# Reading the interface of a minibinder and a lactonase family protein

The target is a lactonase family protein from Sphingobacteriaceae.

Target sequence: MSLSNILVLMFLPVMVSAQKIENTISNLIIGTYTEPGKSEGLYVYEFNSLTGDLTYKSKATGIQNPSYLAVSTNHEYVYSVNETGRENPGSVSAFKFDSKSGHLEFLNKVSSMGDDPCYISVDKKGKNVFVGNYSGGNLSNFKVKTDGSLEPAIQVIQHEGKSINESRQEKPHIHCTVISPDHKYLFAVDLGTDKVNSYRLRSSSTVKVLTNHQPEFTAVKPGSGPRHLTFHPNGKIAYLVQELSGDVSVFKYKKGALIPLQTITMLAPDFKGAIGAADIHASSDGKFLYASNRGDANEIVIYAIAEKDGQLTLAGRQSTLGKSPRNFAIDLSGNFLLAANQNSDEIVVFKRNQITGLLQDTGKRAQVGKPICLKFSSIN

Starting binder: MESEKKLQRLFAVDTPERHEYLKKFDVLYKRYKEAKDEKEKKEVEEELRKLLIEAEKADLKLYGP

Structure prediction before any mutation:
């Protein structure tokens, strides 16, 4: 055995150990529905990817219903909606974020140009922010200043139409504004019209960042109530959760177009009660898809993703051990899934089996009033 | 019947938040099954539609969109 072979064997264990330690700790930023005596705004916890432990770091107060948030790619800024309406119009808050301390420094607040903003995204270069206004039925976008604060909205796009559910689809209701994996398109998911609208994204423009695109939208079955859209890590498949019908729709993605491949139910055959499908995420290895269902289900539905074409088969179901899992997140290591149980004021930590995709209760919890958005961020 | 079926699904599980709507549903559903003519049946169907809207709006306030 040569000296070079011995040297290679001696370095492998050390490199794996050092890599594992360096990727152990991350931030978890938590959006809430604020309620006196329960929650005061945004919370930041430290998360340990070896143990599943959550440790409180900081909070941002003086904000109302920061129900969704986005972290800039460089981890230096956080943008959150303020989900309010009517006499208190919707707005967006910008924060400078110190990833080491977890401190959120308020920069400014601007109008979201619509009632009840419920989704926010920031582009890869940190230059544009996009907001979906649920009750306003419109979307708005904002330029980011050099200090990370926001200009007033430069563009507002009003949706029109309705669908067959009289109480929920009486008008447009935008629930999601996501940027495509190639960074060339924005998708606005409209629960109220049963459409996923697509726009060409011109990130460098100072006037019209979003422009018309063909096809203008992809329609889903009337009454579905599409909510959140996510992409497979390969950038070629998209997954859409249907809030009202309790389904997941699978699409091939190509150049701003969503081409239908499959629709699969989230509902157990014997399920009864209210349907409230909410959040959806693929694992970073592209092997499993997770979707949450609120209402009377209160579970995560787990699908295996076919390597060949991205289609789904049911792999399992997991109770979130609480009420209203509005949001969830897989940690940066992929070893844990955290569920935000809005109406039991608790985050539940599951160990995730990366081979089977199945979840096991760790017994670990964080007490947070009405948690509704979970975002992991690296520590710089 | 769209409204009736949705209410039956919703009220298959009673919760504190739905309890008052379930009481209203039980009264209306009995009237629906006992309706004497098509006029009364249509009147009850309209009340069931209104109840569904109220119940779904209450759920929306509880859970958020």
């Amino acid at each position: 055995m040569s000296l070079s072979n011995i040297l290679v064997l001696m370095f492998l264990p050390v490199m794996v150990s050092a890599q594992k330690i360096e990727n152990t700790i991350s931030n978890l930023i938590i959006g809430t529905y604020t309620e006196p005596g329960k929650s005061e705004g945004l919370y930041v916890y430290e998360f340990n990817s070896l143990t599943g432990d959550l440790t409180y770091k900081s909070k941002a107060t003086g904000i109302q219903n920061p129900s969704y948030l986005a972290v800039s790619t460089n981890h230096e800024y956080v943008y959150s909606v303020n989900e309010t309406g009517r006499e208190n119009p919707g707005s967006v808050s910008a924060f400078k974020f110190d990833s080491k301390s977890g401190h959120l420094e308020f920069l400014n607040k601007v109008s979201s140009m619509g009632d009840d903003p419920c989704y926010i995204s920031v582009d890869k270069k940190g230059k544009n922010v996009f907001v979906g206004n649920y009750s306003g039925g419109n979307l708005s976008n904002f330029k980011v200043k050099t200090d990370g604060s926001l200009e007033p909205a430069i563009q507002v796009i009003q949706h029109e139409g309705k669908s067959i559910n009289e109480s929920r689809q009486e008008k447009p209701h935008i629930h999601c504004t996501v940027i495509s994996p190639d960074h060339k398109y924005l998708f606005a998911v409209d629960l109220g019209t049963d459409k996923v609208n697509s726009y060409r994204l011109r990130s460098s423009s100072t006037v019209k960042v979003l422009t018309n695109h063909q096809p203008e939208f992809t329609a889903v079955k009337p009454g579905s109530g599409p909510r959140h859209l996510t992409f497979h890590p390969n950038g070629k498949i998209a997954y859409l959760v249907q809030e009202l019908s309790g389904d997941v729709s699978v699409f091939k993605y190509k150049k701003g177009a969503l081409i239908p491949l499959q629709t699969i139910t989230m509902l157990a055959p014997d399920f009864k009660g209210a349907i409230g499908a909410a959040d959806i995420h693929a694992s970073s290895d592209g092997k499993f898809l997770y979707a949450s269902n609120r209402g009377d289900a209160n579970e995560i539905v787990i699908y295996a993703i076919a390597e060949k074409d991205g289609q789904l088969t049911l792999a399992g179901r997991q109770s979130t051990l609480g009420k209203s899992p509005r949001n969830f997140a897989i940690d940066l290591s992929g070893n844990f899934l955290l569920a935000a149980n809005q109406n039991s004021d608790e985050i539940v930590v599951f160990k995730r089996n990366q081979i089977t995709g199945l979840l096991q209760d760790t017994g670990k919890r964080a007490q947070v009033g009405k948690p509704i958005c979970l975002k992991f961020s690296s520590i710089n | 019947m769209e409204s009736e079926k949705k209410l039956q699904r919703l009220f298959a599980v009673d919760t504190p938040e739905r309890h008052e709507y379930l009481k209203k549903f039980d009264v209306l559903y009995k009237r629906y099954k006992e309706a004497k003519d098509e006029k009364e049946k249509k009147e009850v169907e309209e009340e069931l539609r209104k109840l569904l809207i109220e119940a779904e709006k209450a759920d929306l306030k509880l859970y958020g969109p």

All structures and binding outcomes here are computational predictions, and none has been measured.

## The first and third helices

Q: What happens when the starting binder takes R9Y, V13Y and Y63A?

A: The variant is expected to be a weaker binder. Originally, R9 makes a backbone hydrogen bond with target G273, loop residue V13 rests against target D296, and Y63 meets target S324. The variant cannot be placed reliably, so its contacts are unknown.

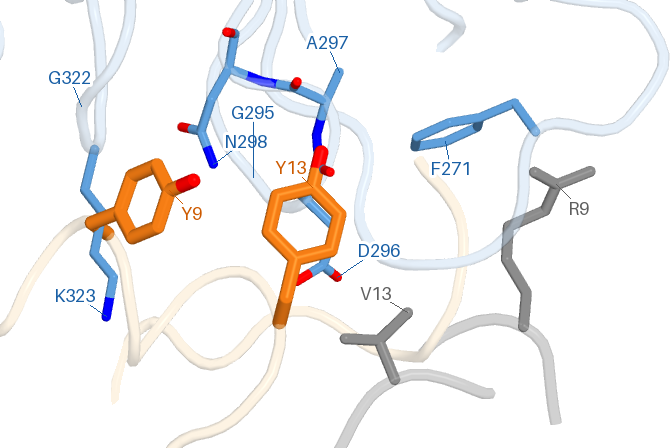
R9Y and V13Y overlaid on the earlier pose near target F271 and D296, with old side chains gray, new ones orange and target residues blue. Here and below, any dashes link polar atoms that lie close in one sampled model; some don't hold up in repeat predictions, and the text doesn't count them.

Q: How do I53T, L60R and Y63E fare in helix 3?

A: Weaker binding is predicted, with no dependable pose. I53 had covered target E166 and S167, while L60 lay against target R168. An arginine at 60 might repel that positive neighbor.

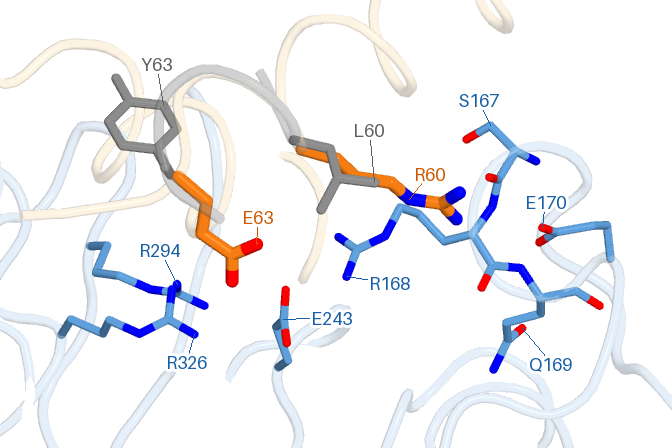
Y63E and L60R overlaid on the earlier pose near target R168, R294 and R326.

Q: What about E4F, V13S and Y63E?

A: This too is expected to bind more weakly, leaving the start as the running best. E4 has no lasting target contact, but the other edits replace side chains touching target D296 and S324. Without a trustworthy pose, the cause is unclear.

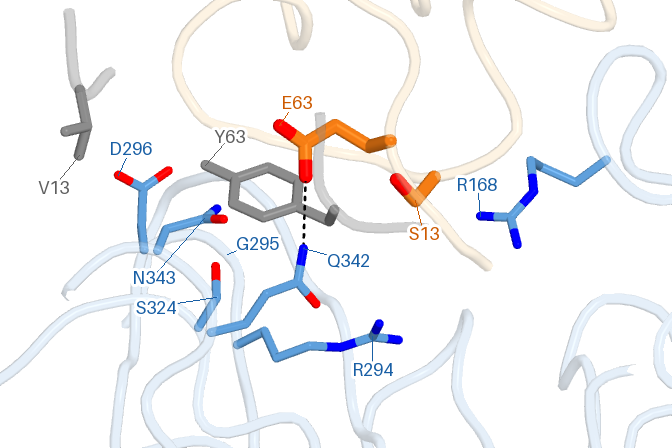
Y63E and V13S near target R294, D296 and S324.

Q: What follows from L10Y, D59Q and L60A?

A: A stronger binder is expected, and it becomes the running best. Position 10 in helix 1 still leans on target A274, and the smaller A60 still reaches target R168. Q59 grazes target A274 and I275, where D59 grazed only A274. Tyrosine may offer a broader packing surface, though such similar contacts explain little.

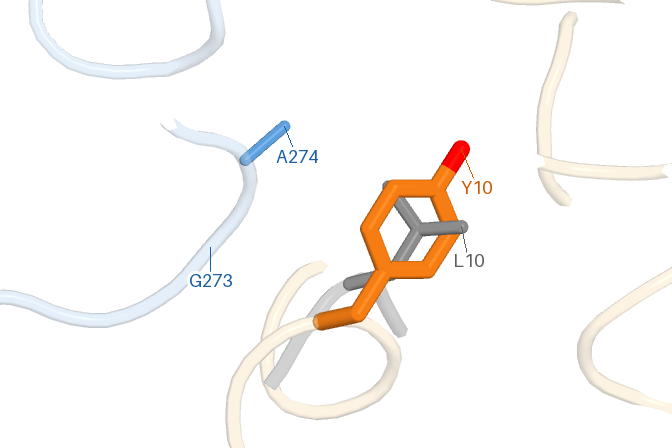
L10Y beside target G273 and A274.

Q: How does the binder respond to S3A and Y63L?

A: It is predicted to bind more strongly, and both edits are kept. Position 3 makes no steady contact either way. In the running best, Y63 touched target R294, G295 and S324 and hydrogen-bonded to the G295 backbone. Leucine retains only the R294 packing and the bonds from its own backbone to target R326 and Q342, suggesting that the ring is dispensable.

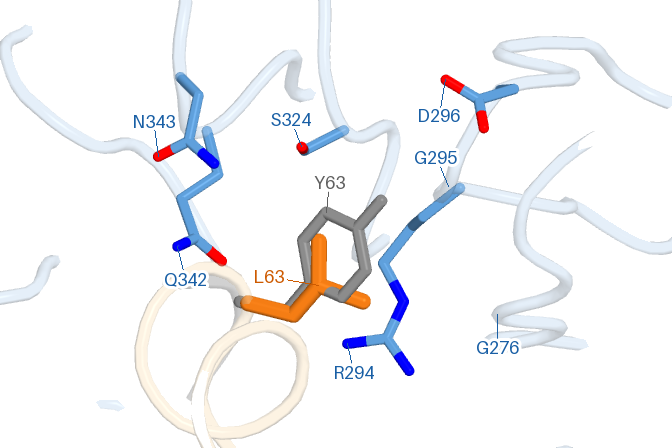
Y63L among target R294, G295, S324 and Q342.

## The middle helix, the loops and their neighbors

Q: What do L22K, V27E and A55V do?

A: They give a new running best, expected to be a stronger binder. None of these positions in helices 2 and 3 holds a target contact before or after. Elsewhere, binder R9 gains packing against target G273, and binder Q59 bonds to the backbone of target I275. The effect may be indirect, through how the helices settle together.

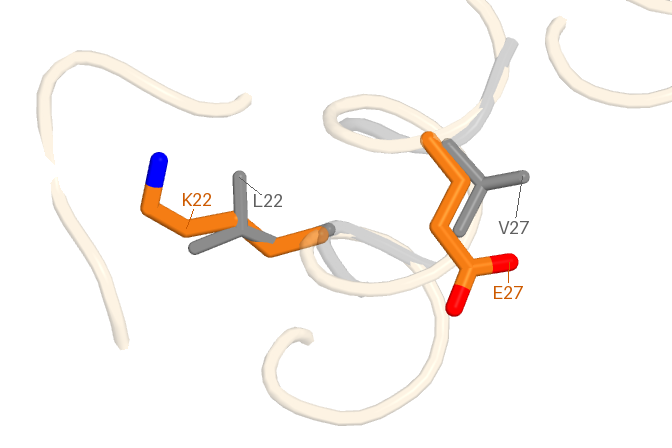
L22K and V27E, with no target residue close enough to draw.

Q: Where do Y10L, T15N and Y21F lead?

A: The variant is expected to be a much weaker binder, and it has no reliable pose. Of the replaced residues, only Y10 steadily touched the target, at A274. Losing its ring is a plausible cause, but that edit is not tested alone.

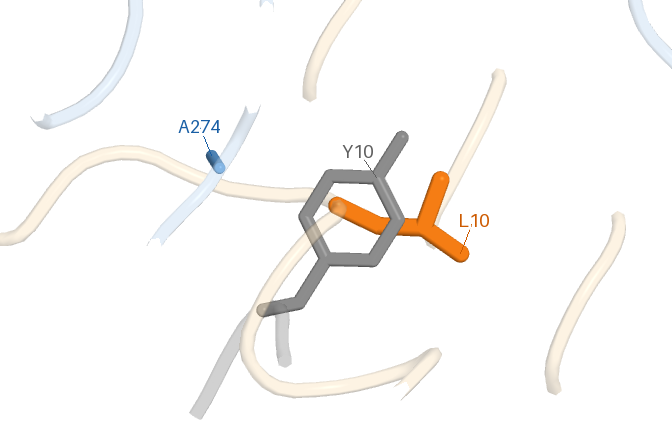
Y10L next to target A274.

Q: What comes of V13Y, I53H and G64W?

A: Predicted binding falls sharply, and the variant's placement is uncertain. V13 had packed against target D296 and I53 against target E166 and S167, while the G64 backbone bonded to target R294. Bulky rings may crowd these sites, particularly where glycine lets the binder's tail bend.

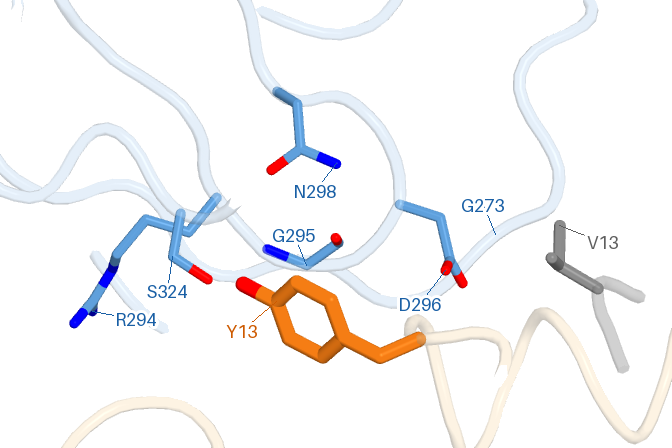
V13Y overlaid on the earlier pose near target R294, G295 and D296.

Q: And if T15N and Y21F are combined with D26E?

A: This is expected to be a stronger binder, and all three edits carry forward. N15 now brushes target D296, positions 21 and 26 still lack steady contacts, and binder R9 gains packing on target K272. Since T15N and Y21F are tolerated here, Y10L looks more responsible for the earlier loss, although D26E could be compensating.

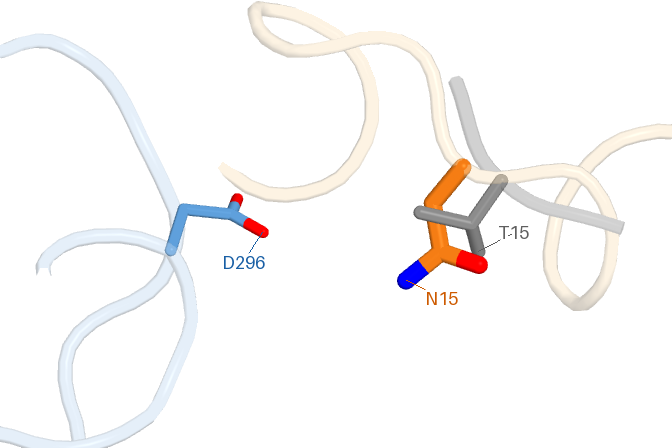
T15N near target D296.

## The C-terminal tail and nearby helices

Q: What is the effect of I53M, L63Y and P65R?

A: A far weaker binder is predicted. M53 keeps isoleucine's partners, while Y63 packs against target G295 instead of R294. P65 had rested on target E83 and Y134; arginine keeps Y134 and forms salt bridges with target E83 and D116. Meanwhile, binder R9 loses its packing on target K272 and bonds differently to G273. New salt bridges evidently guarantee nothing, and the contacts do not clearly explain so large a drop.

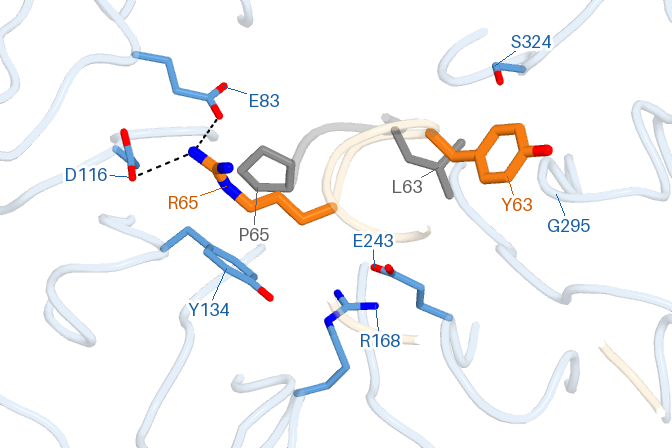
P65R and L63Y with target E83, D116, Y134 and G295.

Q: How do K6V, Q59V and G64Y play out?

A: Binding is expected to be much weaker, and no convincing pose emerges. In the running best, K6 and G64 only skim the target, whereas Q59 bonds to the backbone of target I275. A valine side chain cannot make that bond, and a ring at 64 may again obstruct the tail.

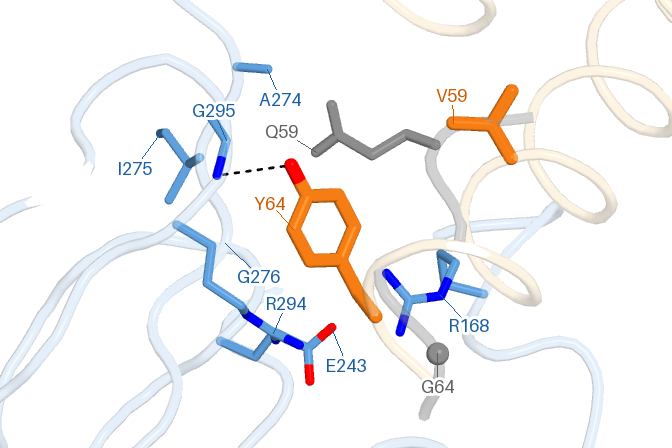
G64Y and Q59V near target A274, I275 and R294.

Q: What changes with V13A, L63E and P65Y?

A: Expected binding is about the same, so the running best stays. A13 still touches target D296. E63 keeps the packing on target R294 and adds a bond to the G295 backbone, so glutamate can fit here despite its presence in earlier weaker variants. Y65 trades target E83 for R168 while keeping Y134. The tail's backbone bonds to target H175, R227 and R326 persist, which may explain the tolerance.

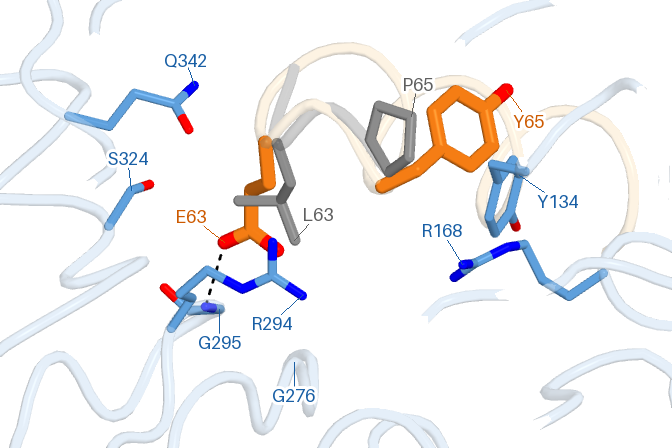
P65Y and L63E with target Y134, R168, R294 and G295.

## The target's charged loops

Q: What results from R9F, A12D and I53Y?

A: The prediction is a much weaker binder. F9 lies along target F271, K272, G273 and I275, but lacks arginine's side-chain bond to the G273 backbone. D12 adds a salt bridge to target K272, and Y53 keeps isoleucine's partners. Binder V13 loses target D296, although polar contacts appear elsewhere. The losses at 9 and 13 may outweigh those gains.

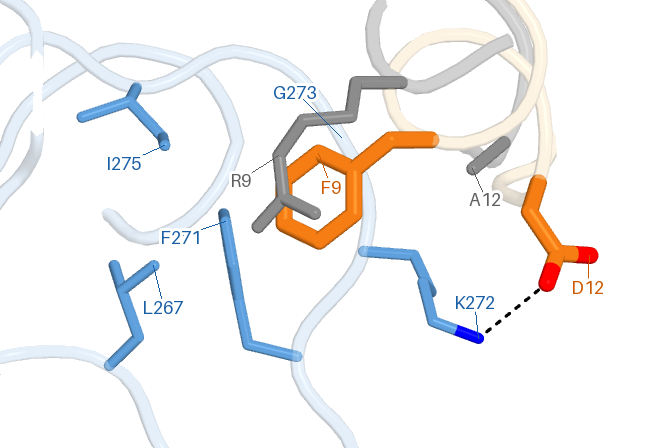
R9F and A12D beside target F271, K272, G273 and I275.

Q: How does a variant with A12N, R18E and E56D compare?

A: It is expected to bind far more weakly and cannot be positioned with confidence. A12 had touched target K272. R18E puts a like charge where helix 2 had a salt bridge to target D296, and E56D shortens a side chain that bonded to target N165 and S167. Both repulsion and lost reach could contribute.

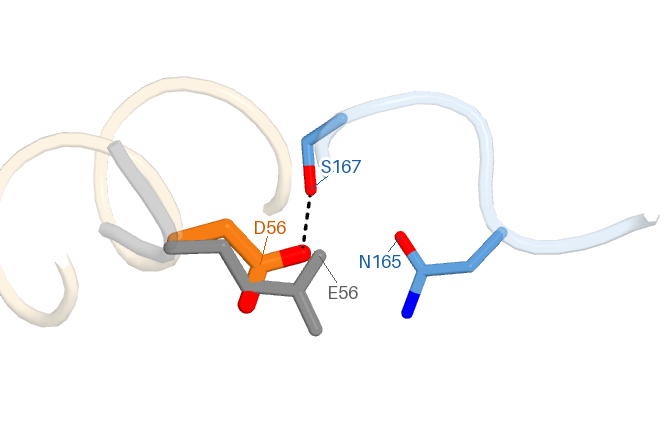
E56D near target N165 and S167.

Q: What do R49D and I53S bring to helix 3?

A: Much weaker binding is predicted. The salt bridge from R49 to target E166 disappears, and S53 only grazes target S167, where isoleucine covered both E166 and S167. This loop seems to favor a positive charge alongside a substantial nonpolar side chain.

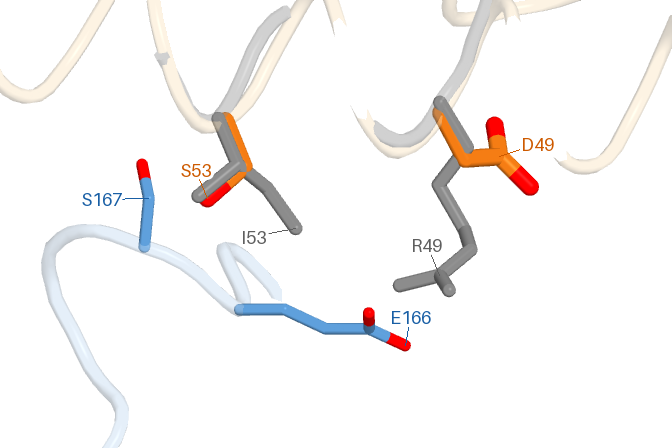
I53S and R49D with target E166 and S167.

Q: What happens with R9Q, R18I and P65S?

A: A weaker binder is expected. Q9 has only a backbone bond with target G273, I18 gives up the salt bridge to target D296, and S65 touches target Y134 without the backbone bonds to H175, R227 and R326. Contacts gained elsewhere apparently do not compensate.

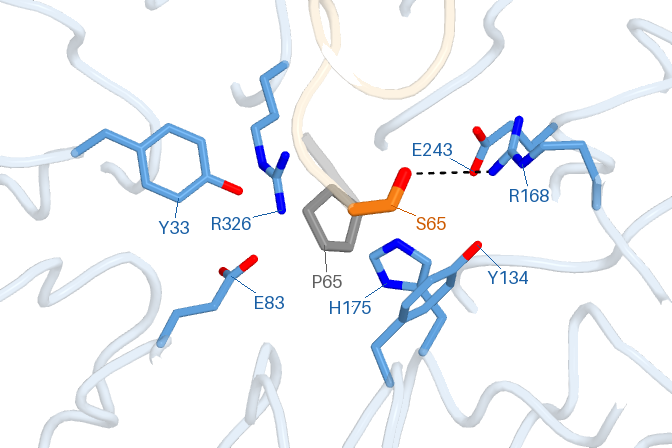
P65S among target E83, Y134, H175 and R326.

## The whole interface

The best design carries S3A, L10Y, T15N, Y21F, L22K, D26E, V27E, A55V, D59Q, L60A and Y63L. Its interface is modelled with confidence, and it is expected to be a far stronger binder than the start.

Final binder: MEAEKKLQRYFAVDNPERHEFKKKFEELYKRYKEAKDEKEKKEVEEELRKLLIEVEKAQAKLLGP

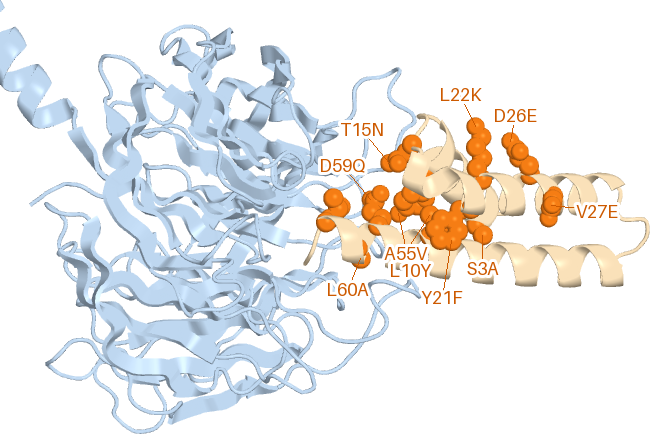
The final complex, with the target pale blue, the binder pale orange and side chains that differ from the start as orange spheres.

Because the edits came in groups, preferences at single positions are inferences. Along the target's K272 to I275 loop, the predictions favor binder R9 and Q59, whose long polar side chains reach backbone atoms, with Y10 and a small A12 providing packing. They also favor positive R18 and R49 opposite target D296 and E166, nonpolar I53 against target E166 and S167, and E56 reaching target N165 and S167.

Modest nonpolar side chains suffice at binder positions 13, 60 and 63. The tail makes its hydrogen bonds through its backbone, with glycine at 64 and proline at 65 a favored arrangement. The predictions argue against reversing the charges at 18 and 49, shortening 53 or 56, and placing aromatic rings at 9, 13 or 64.